User: How does a small helical binder grip a surface that mixes greasy side chains with polar groups and exposed backbone? The target is bacterial 2-amino-4-hydroxy-6-hydroxymethyldihydropteridine pyrophosphokinase.

Target sequence: MSICYIGLGSNLGDSIAYLDNAVDSLRASQAITHLSLSHFYRSKPHGPQNQPDYINAVARFETSIDPHALLSLLQKIENNNDRQRNGERWGARTLDLDLLLYGNMIIDSETLIVPHPYMRERSFVLYPLQELAPDLVFPDGETLANSISRLALDDLELIKRG

Starting minibinder, 81 residues: QSLVDRFRSFLNAEGMRELIRAVSRRAADGDPAAGRIYLRYLHLQALVSASTDEESRRRYQGRFEELKERLLELMEEDERQ

Co-folded model of the target and the binder:
Amino acid sequence: MSICYIGLGSNLGDSIAYLDNAVDSLRASQAITHLSLSHFYRSKPHGPQNQPDYINAVARFETSIDPHALLSLLQKIENNNDRQRNGERWGARTLDLDLLLYGNMIIDSETLIVPHPYMRERSFVLYPLQELAPDLVFPDGETLANSISRLALDDLELIKRG
Amino acid sequence: QSLVDRFRSFLNAEGMRELIRAVSRRAADGDPAAGRIYLRYLHLQALVSASTDEESRRRYQGRFEELKERLLELMEEDERQ
Repeated sequence: MSICYIGLGSNLGDSIAYLDNAVDSLRASQAITHLSLSHFYRSKPHGPQNQPDYINAVARFETSIDPHALLSLLQKIENNNDRQRNGERWGARTLDLDLLLYGNMIIDSETLIVPHPYMRERSFVLYPLQELAPDLVFPDGETLANSISRLALDDLELIKRG
Repeated sequence: QSLVDRFRSFLNAEGMRELIRAVSRRAADGDPAAGRIYLRYLHLQALVSASTDEESRRRYQGRFEELKERLLELMEEDERQ
């Protein structure tokens, strides 16, 4: 069993419902146990463009399947949540499930990079992680606390309990 | 018991954990002011954990005082309602 962290995000349509559905799918998987979910956070998109806000969360769980099998499971959940329409109209729903950490493993392949390469620069990842695992140490020895100490607290707001 | 009463009862280092739990629950219920306080707590928690010198300790203390002040403002607004 390995302790894993994933990022959840959505900025299209009913983003909270997308995240709730993704969490339900994760909890229903036999490969995933002891799931803990952070609060939901709203963040502004990067850049000057007028895009909808993101809703983000982090989940912590245990799994016995390997990292690539876990990635495939996350991709399946993403794809299933994109099938929300009836009739002939297809409403694009953006649901992103990112593998952040898989135990203490370091993976650098064409299909998977763990730890996620940009997680330490993203307040919408680090603050939910701080909520779930304040004593977290990344595989290279840097603490989560040190990563957070370099961030400014801006543009992030907590909107729903996890 | 109101947040004001709980704050007054636990105004010490050990009481802070109970107050932060109460703020976390209000934030999860959609209170934006409570949400901002909770985020500042998470940031301060990290700064304390990362601090290794007097300069960091001073930043920690200044932000702790700001957090207490905003907590008191939230309690006063809640009491007026």

Reply: It has to cover the greasy parts while leaving polar atoms with partners. All structures and binding outcomes here are computed, not measured.

User: Does the binder's Q45R variant retain less affinity than the starting baseline?

Reply: Yes, far less is predicted. Q45, on helix 3, hydrogen-bonds to target Q130, but with arginine no reliable complex emerges. Its length or charge may fit poorly here.

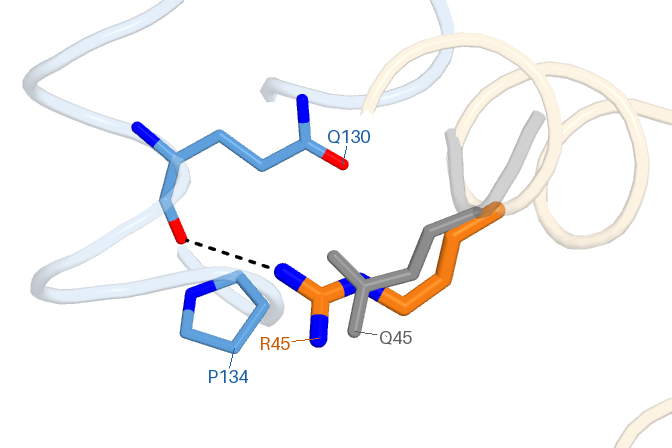
Q45R near target Q130 and P134, with the old side chain gray, the new one orange and target residues blue. Here and below, any dashes link polar atoms that lie close in one sampled model; the description keeps to bonds found in a majority of the models.

User: Are A28F, G35Q and L47M together expected to enhance or reduce affinity?

Reply: To reduce it sharply. A28 grazes target H39, K160 and R161, G35 grazes target L158, and L47 rests against target S149. The variant has no dependable placement, and no single mutation can be blamed.

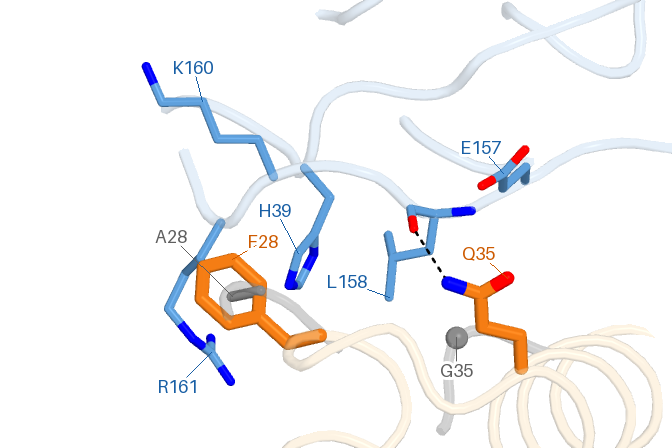
A28F and G35Q near target H39, L158, K160 and R161.

User: Is H43R predicted to improve on the baseline?

Reply: Yes, and it is carried forward. Like histidine, arginine lies against target Y127 and hydrogen-bonds to it, but it also bonds to the target's L151 backbone. Its longer reach probably helps.

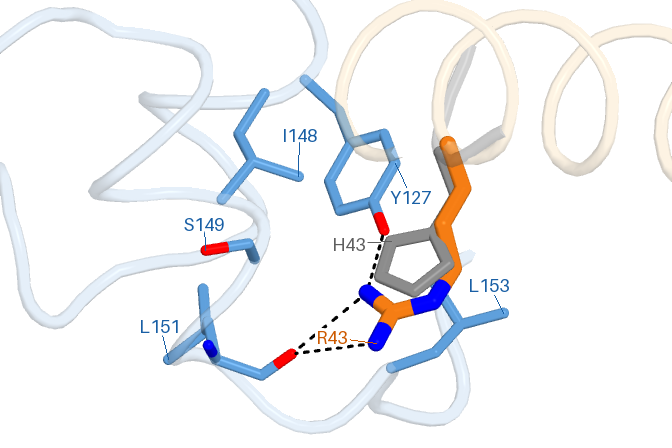
H43R near target Y127, I148 and L151.

User: True or false: L42T, A46V and A50L together change binding very little.

Reply: False, predicted binding deteriorates greatly. Along helix 3, L42 covers target Y127, Q130 and E131, A46 meets target A145 and I148, and A50 meets target A145 and N146. The variant's position is uncertain, perhaps through lost leucine coverage or crowding at the alanines.

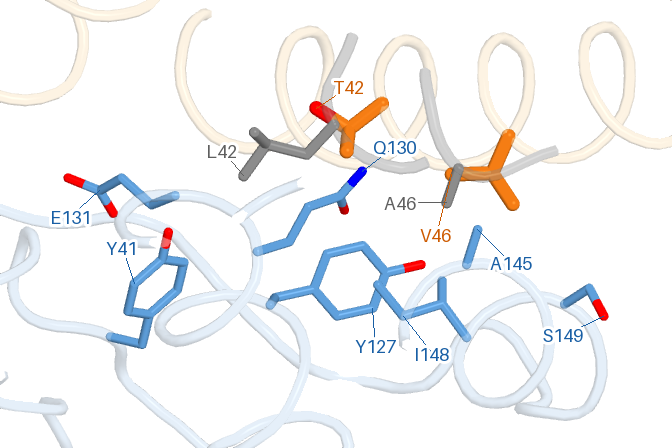
L42T and A46V near target Y127, Q130, A145 and I148.

User: Is Y38R with L39K deleterious to binding?

Reply: Yes, severely in the prediction. Y38 contacts target H39, E131 and L158, and L39 contacts target Y41, Y127 and L156. No convincing complex remains, plausibly because burying two charges among largely hydrophobic neighbors is costly.

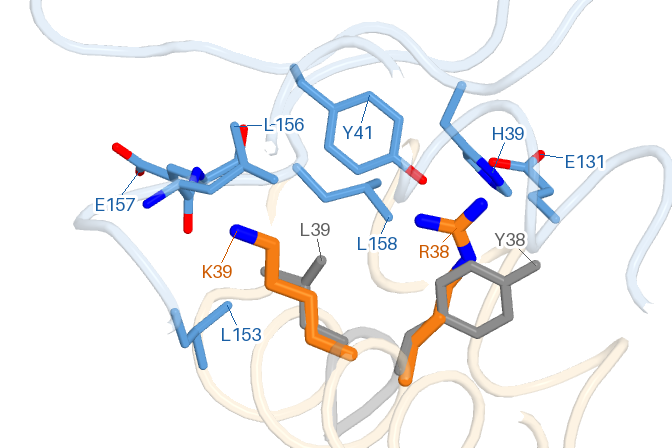
Y38R and L39K, overlaid on the earlier pose, near target H39, Y41, L156 and L158.

User: True or false: the L42F, A46D, S49H variant would outperform the baseline.

Reply: False, it is expected to underperform badly, with no settled pose. Phenylalanine may crowd target Y127, aspartate puts charge beside target A145 and I148, and histidine enlarges a residue that only brushed target A145. Any could be responsible.

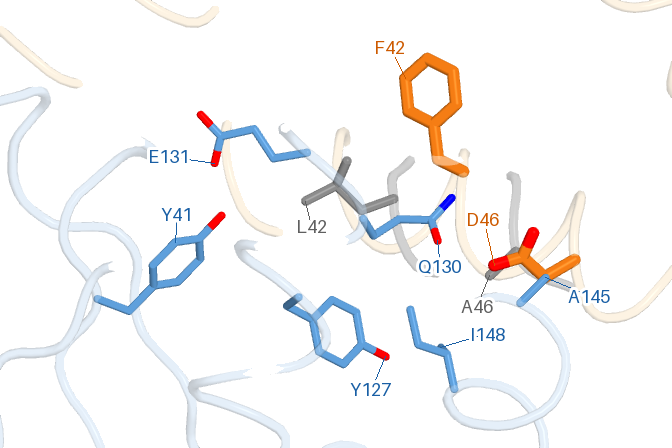
L42F and A46D, overlaid on the earlier pose, near target Y127, A145 and I148.

User: Does the A22R, A28Y, Q45S variant retain less affinity?

Reply: No, it is predicted to hold more and becomes the baseline. Where A28 made glancing contact, Y28 on helix 2 lies against target R161 and G162, with backbone-to-backbone hydrogen bonds to both. Position 22 stays off the interface, and S45 gives up the hydrogen bond to target Q130, so that bond appears dispensable. Y28 is the likeliest contributor, though it is not isolated.

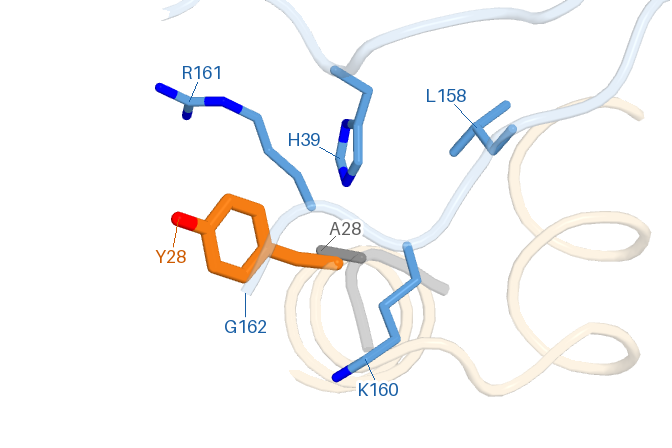
A28Y near target H39, R161 and G162.

User: Should S49A, E55A and R57G together enhance or reduce affinity?

Reply: They are expected to enhance it, and all are kept. Position 49 still just brushes target A145, while 55 and 57, on helix 4, have no lasting target contact before or after. The contacts do not explain the gain.

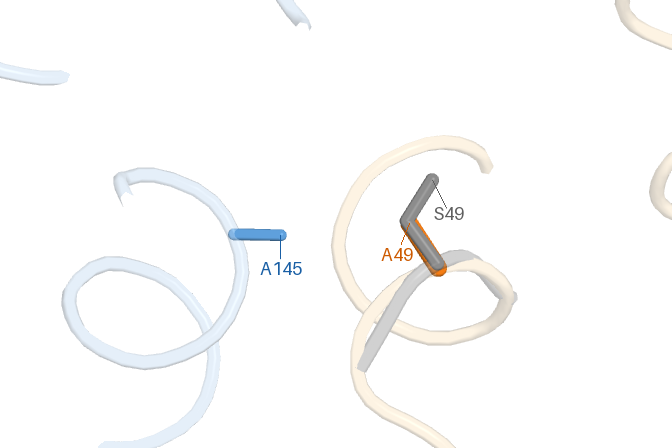
S49A beside target A145.

User: Is L44I a predicted improvement?

Reply: No, it is roughly equal, so L44 stays. Although on helix 3, neither side chain engages the target consistently, which may be why the swap matters little.

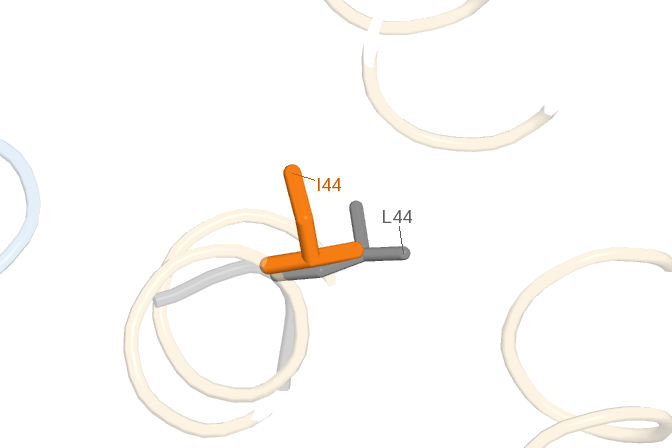
L44I, with no target residue close enough to draw.

User: True or false: L42Q changes binding very little.

Reply: False, modelled binding falls steeply. Glutamine still touches target Y127 and Q130, loses target E131, and adds hydrogen bonds to target Y41 and the backbone of target Y127, plus one from its own backbone to target Q130. These apparently cannot repay the cost of burying a polar amide in leucine's place.

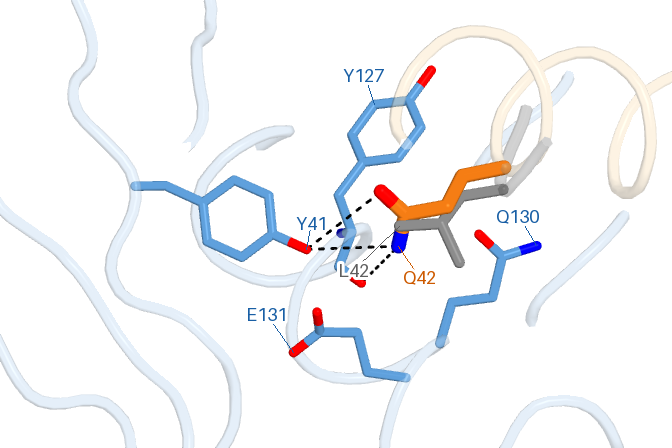
L42Q among target Y41, Y127, Q130 and E131.

User: Are L39I, R43Y and L47S together deleterious?

Reply: Yes, strongly so in the prediction, and the binder cannot be placed reliably. Isoleucine reshapes the contact with target Y41 and L158, tyrosine replaces arginine's hydrogen-bonding tip near target Y127, and serine offers target S149 less surface. Their effects cannot be separated.

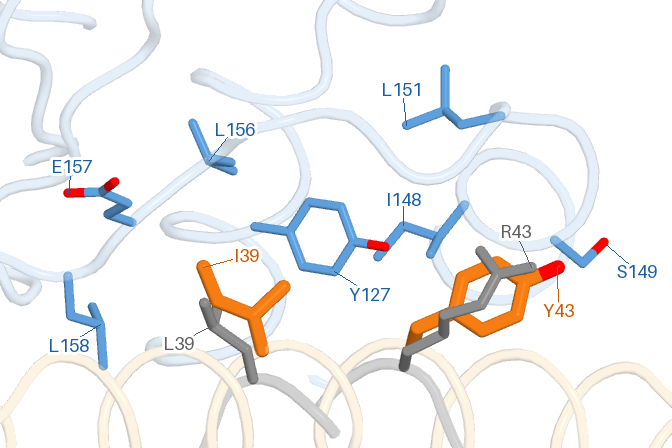
L39I and R43Y near target Y127, L151 and L158.

User: True or false: A50K would outperform the baseline.

Reply: False, it is predicted to fall far behind. Alanine's methyl sits against target A145 and N146, whereas lysine yields no trustworthy complex. The helices probably approach too closely for a long, charged side chain.

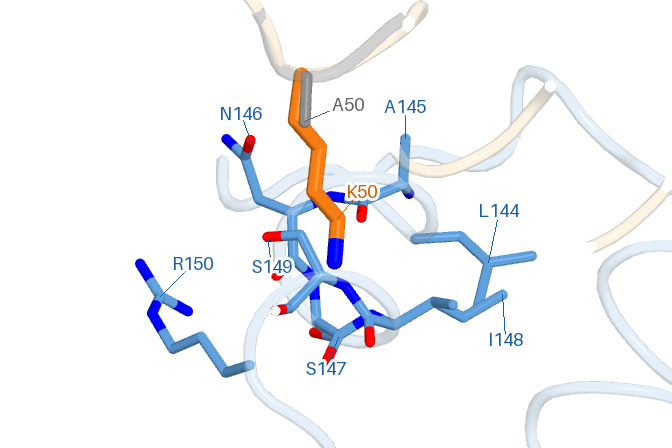
A50K, overlaid on the earlier pose, near target A145 and N146.

User: Does the Y28D, A46W variant retain less affinity?

Reply: Yes, much less is expected, and its pose is uncertain. Aspartate removes the ring lying against target H39, R161 and G162, while tryptophan may overfill alanine's space beside target A145 and I148. Either could suffice.

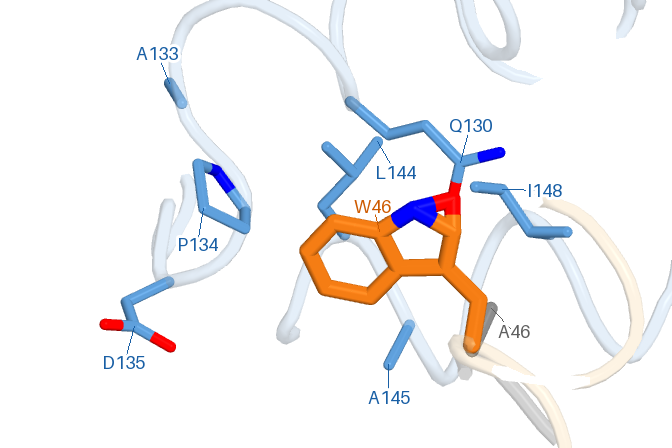
A46W near target Q130, A145 and I148.

User: Are L19I, S45R and A49S together expected to enhance or reduce affinity?

Reply: To reduce it greatly. Position 19 remains off the interface and 49 still skims target A145, but R45 reaches target P134 where serine skimmed target Q130. Binder Y28 loses target H39 and binder L42 loses target E131, though binder S24 gains a backbone hydrogen bond to target H39. Given Q45R, arginine is the main suspect.

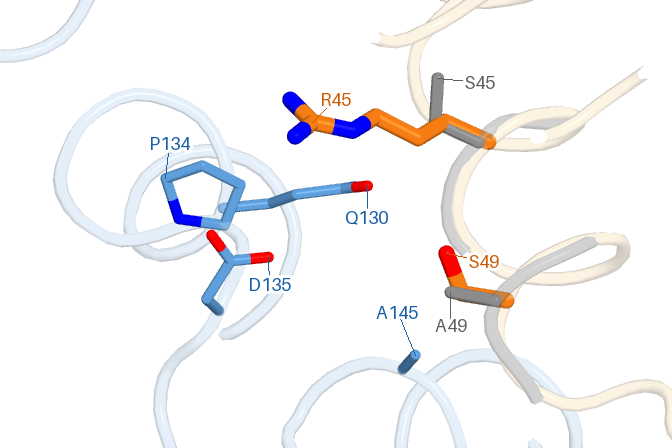
S45R and A49S near target Q130, P134 and A145.

User: Is L42K predicted to be an improvement?

Reply: No, a large step backward. Leucine's contacts with target Y127, Q130 and E131 give way to an unresolved pose. Despite that nearby glutamate, the site seems to want hydrophobic coverage, as L42Q also suggests.

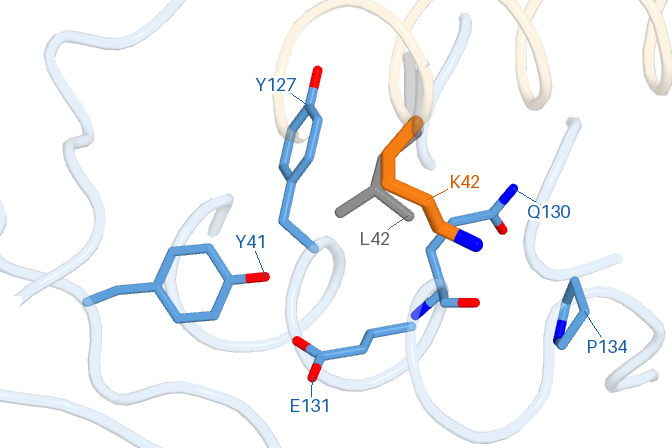
L42K, overlaid on the earlier pose, near target Y127, Q130 and E131.

User: True or false: S56D with L74F changes binding very little.

Reply: False, predicted binding improves, and both are kept. Neither helix 4 position engages the target before or after. Binder R43 gains a hydrogen bond to the target's I148 backbone while leaving target L153, and binder L42 loses target E131. An indirect adjustment of helix 3 is possible.

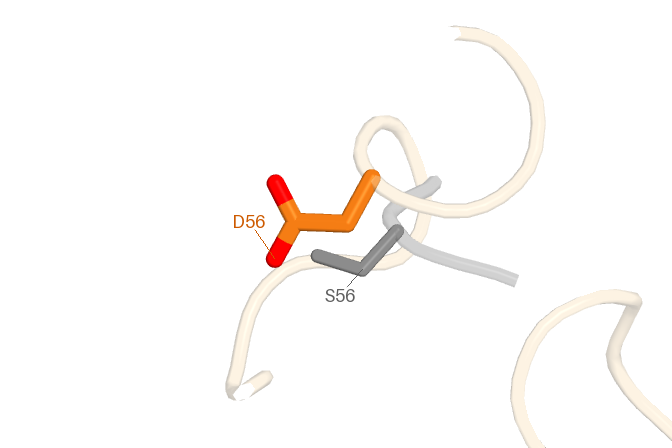
S56D, with no target residue close enough to draw.

User: Are L19R, R63L and D78A together deleterious?

Reply: Yes, heavily in the prediction. None of these positions holds a target contact, old or new. However, binder R43 loses its hydrogen bonds to the backbone of target I148 and L151, and new contacts from R43 to target L153 and binder L39 to target Y127 apparently fail to compensate.

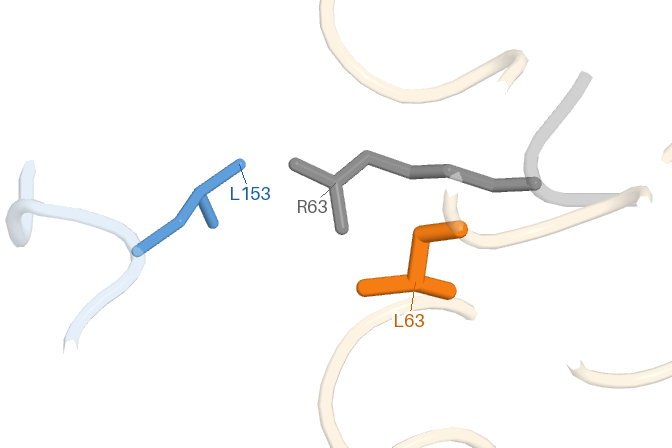
R63L near target L153.

User: True or false: the S9E, A33T, R63L variant would outperform the baseline.

Reply: False, it is expected to do far worse. These positions also stay off the interface, yet binder R43 loses the same two bonds, while binder S24 gains a backbone hydrogen bond to target H39. The shared R63L may disturb R43 indirectly, but it is never tried alone.

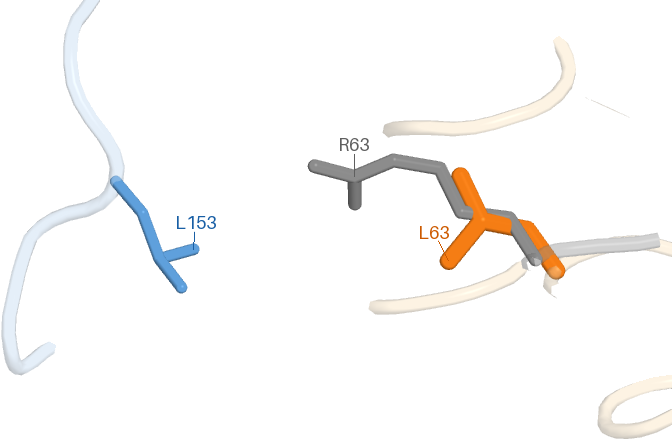
R63L beside target L153.

User: Which design is best overall, and what does this target want?

Reply: The best carries A22R, A28Y, H43R, Q45S, S49A, E55A, S56D, R57G and L74F. It is predicted to bind far better than the start, with a confidently modelled interface.

Final sequence: QSLVDRFRSFLNAEGMRELIRRVSRRAYDGDPAAGRIYLRYLRLSALVAASTDEADGRRYQGRFEELKERLLEFMEEDERQ

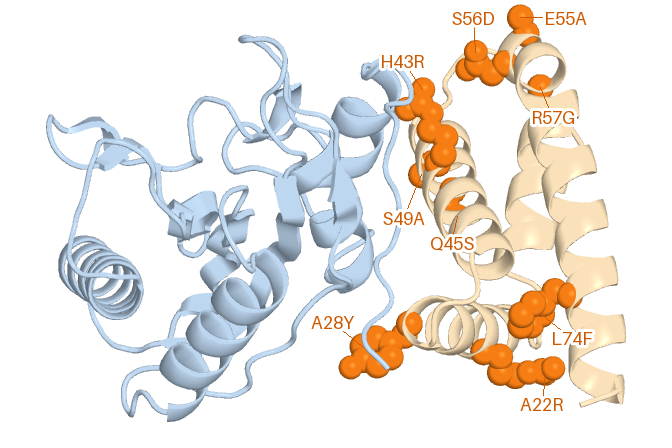
The final complex, with the target pale blue, the binder pale orange and side chains that differ from the start as orange spheres.

Reply: The predictions favor a largely hydrophobic face on binder helix 3: Y38 against target H39, E131 and L158, L39 against target Y41 and L156, L42 against target Y127 and Q130, and L47 against target S149. Small alanines at binder 46 and 50 appear to suit the close approach to target A145, N146 and I148.

Around that face, they favor binder R43 reaching the backbone of target I148 and L151, binder S24 hydrogen-bonding to target H39, and binder Y28 lying along the target's C-terminal R161 and G162.

They disfavor glutamine or lysine at binder 42, arginine at 45 and lysine at 50. Charge at 38 or 39, larger residues at 46 and leucine at 63 also look risky, though that evidence comes only from combined mutations.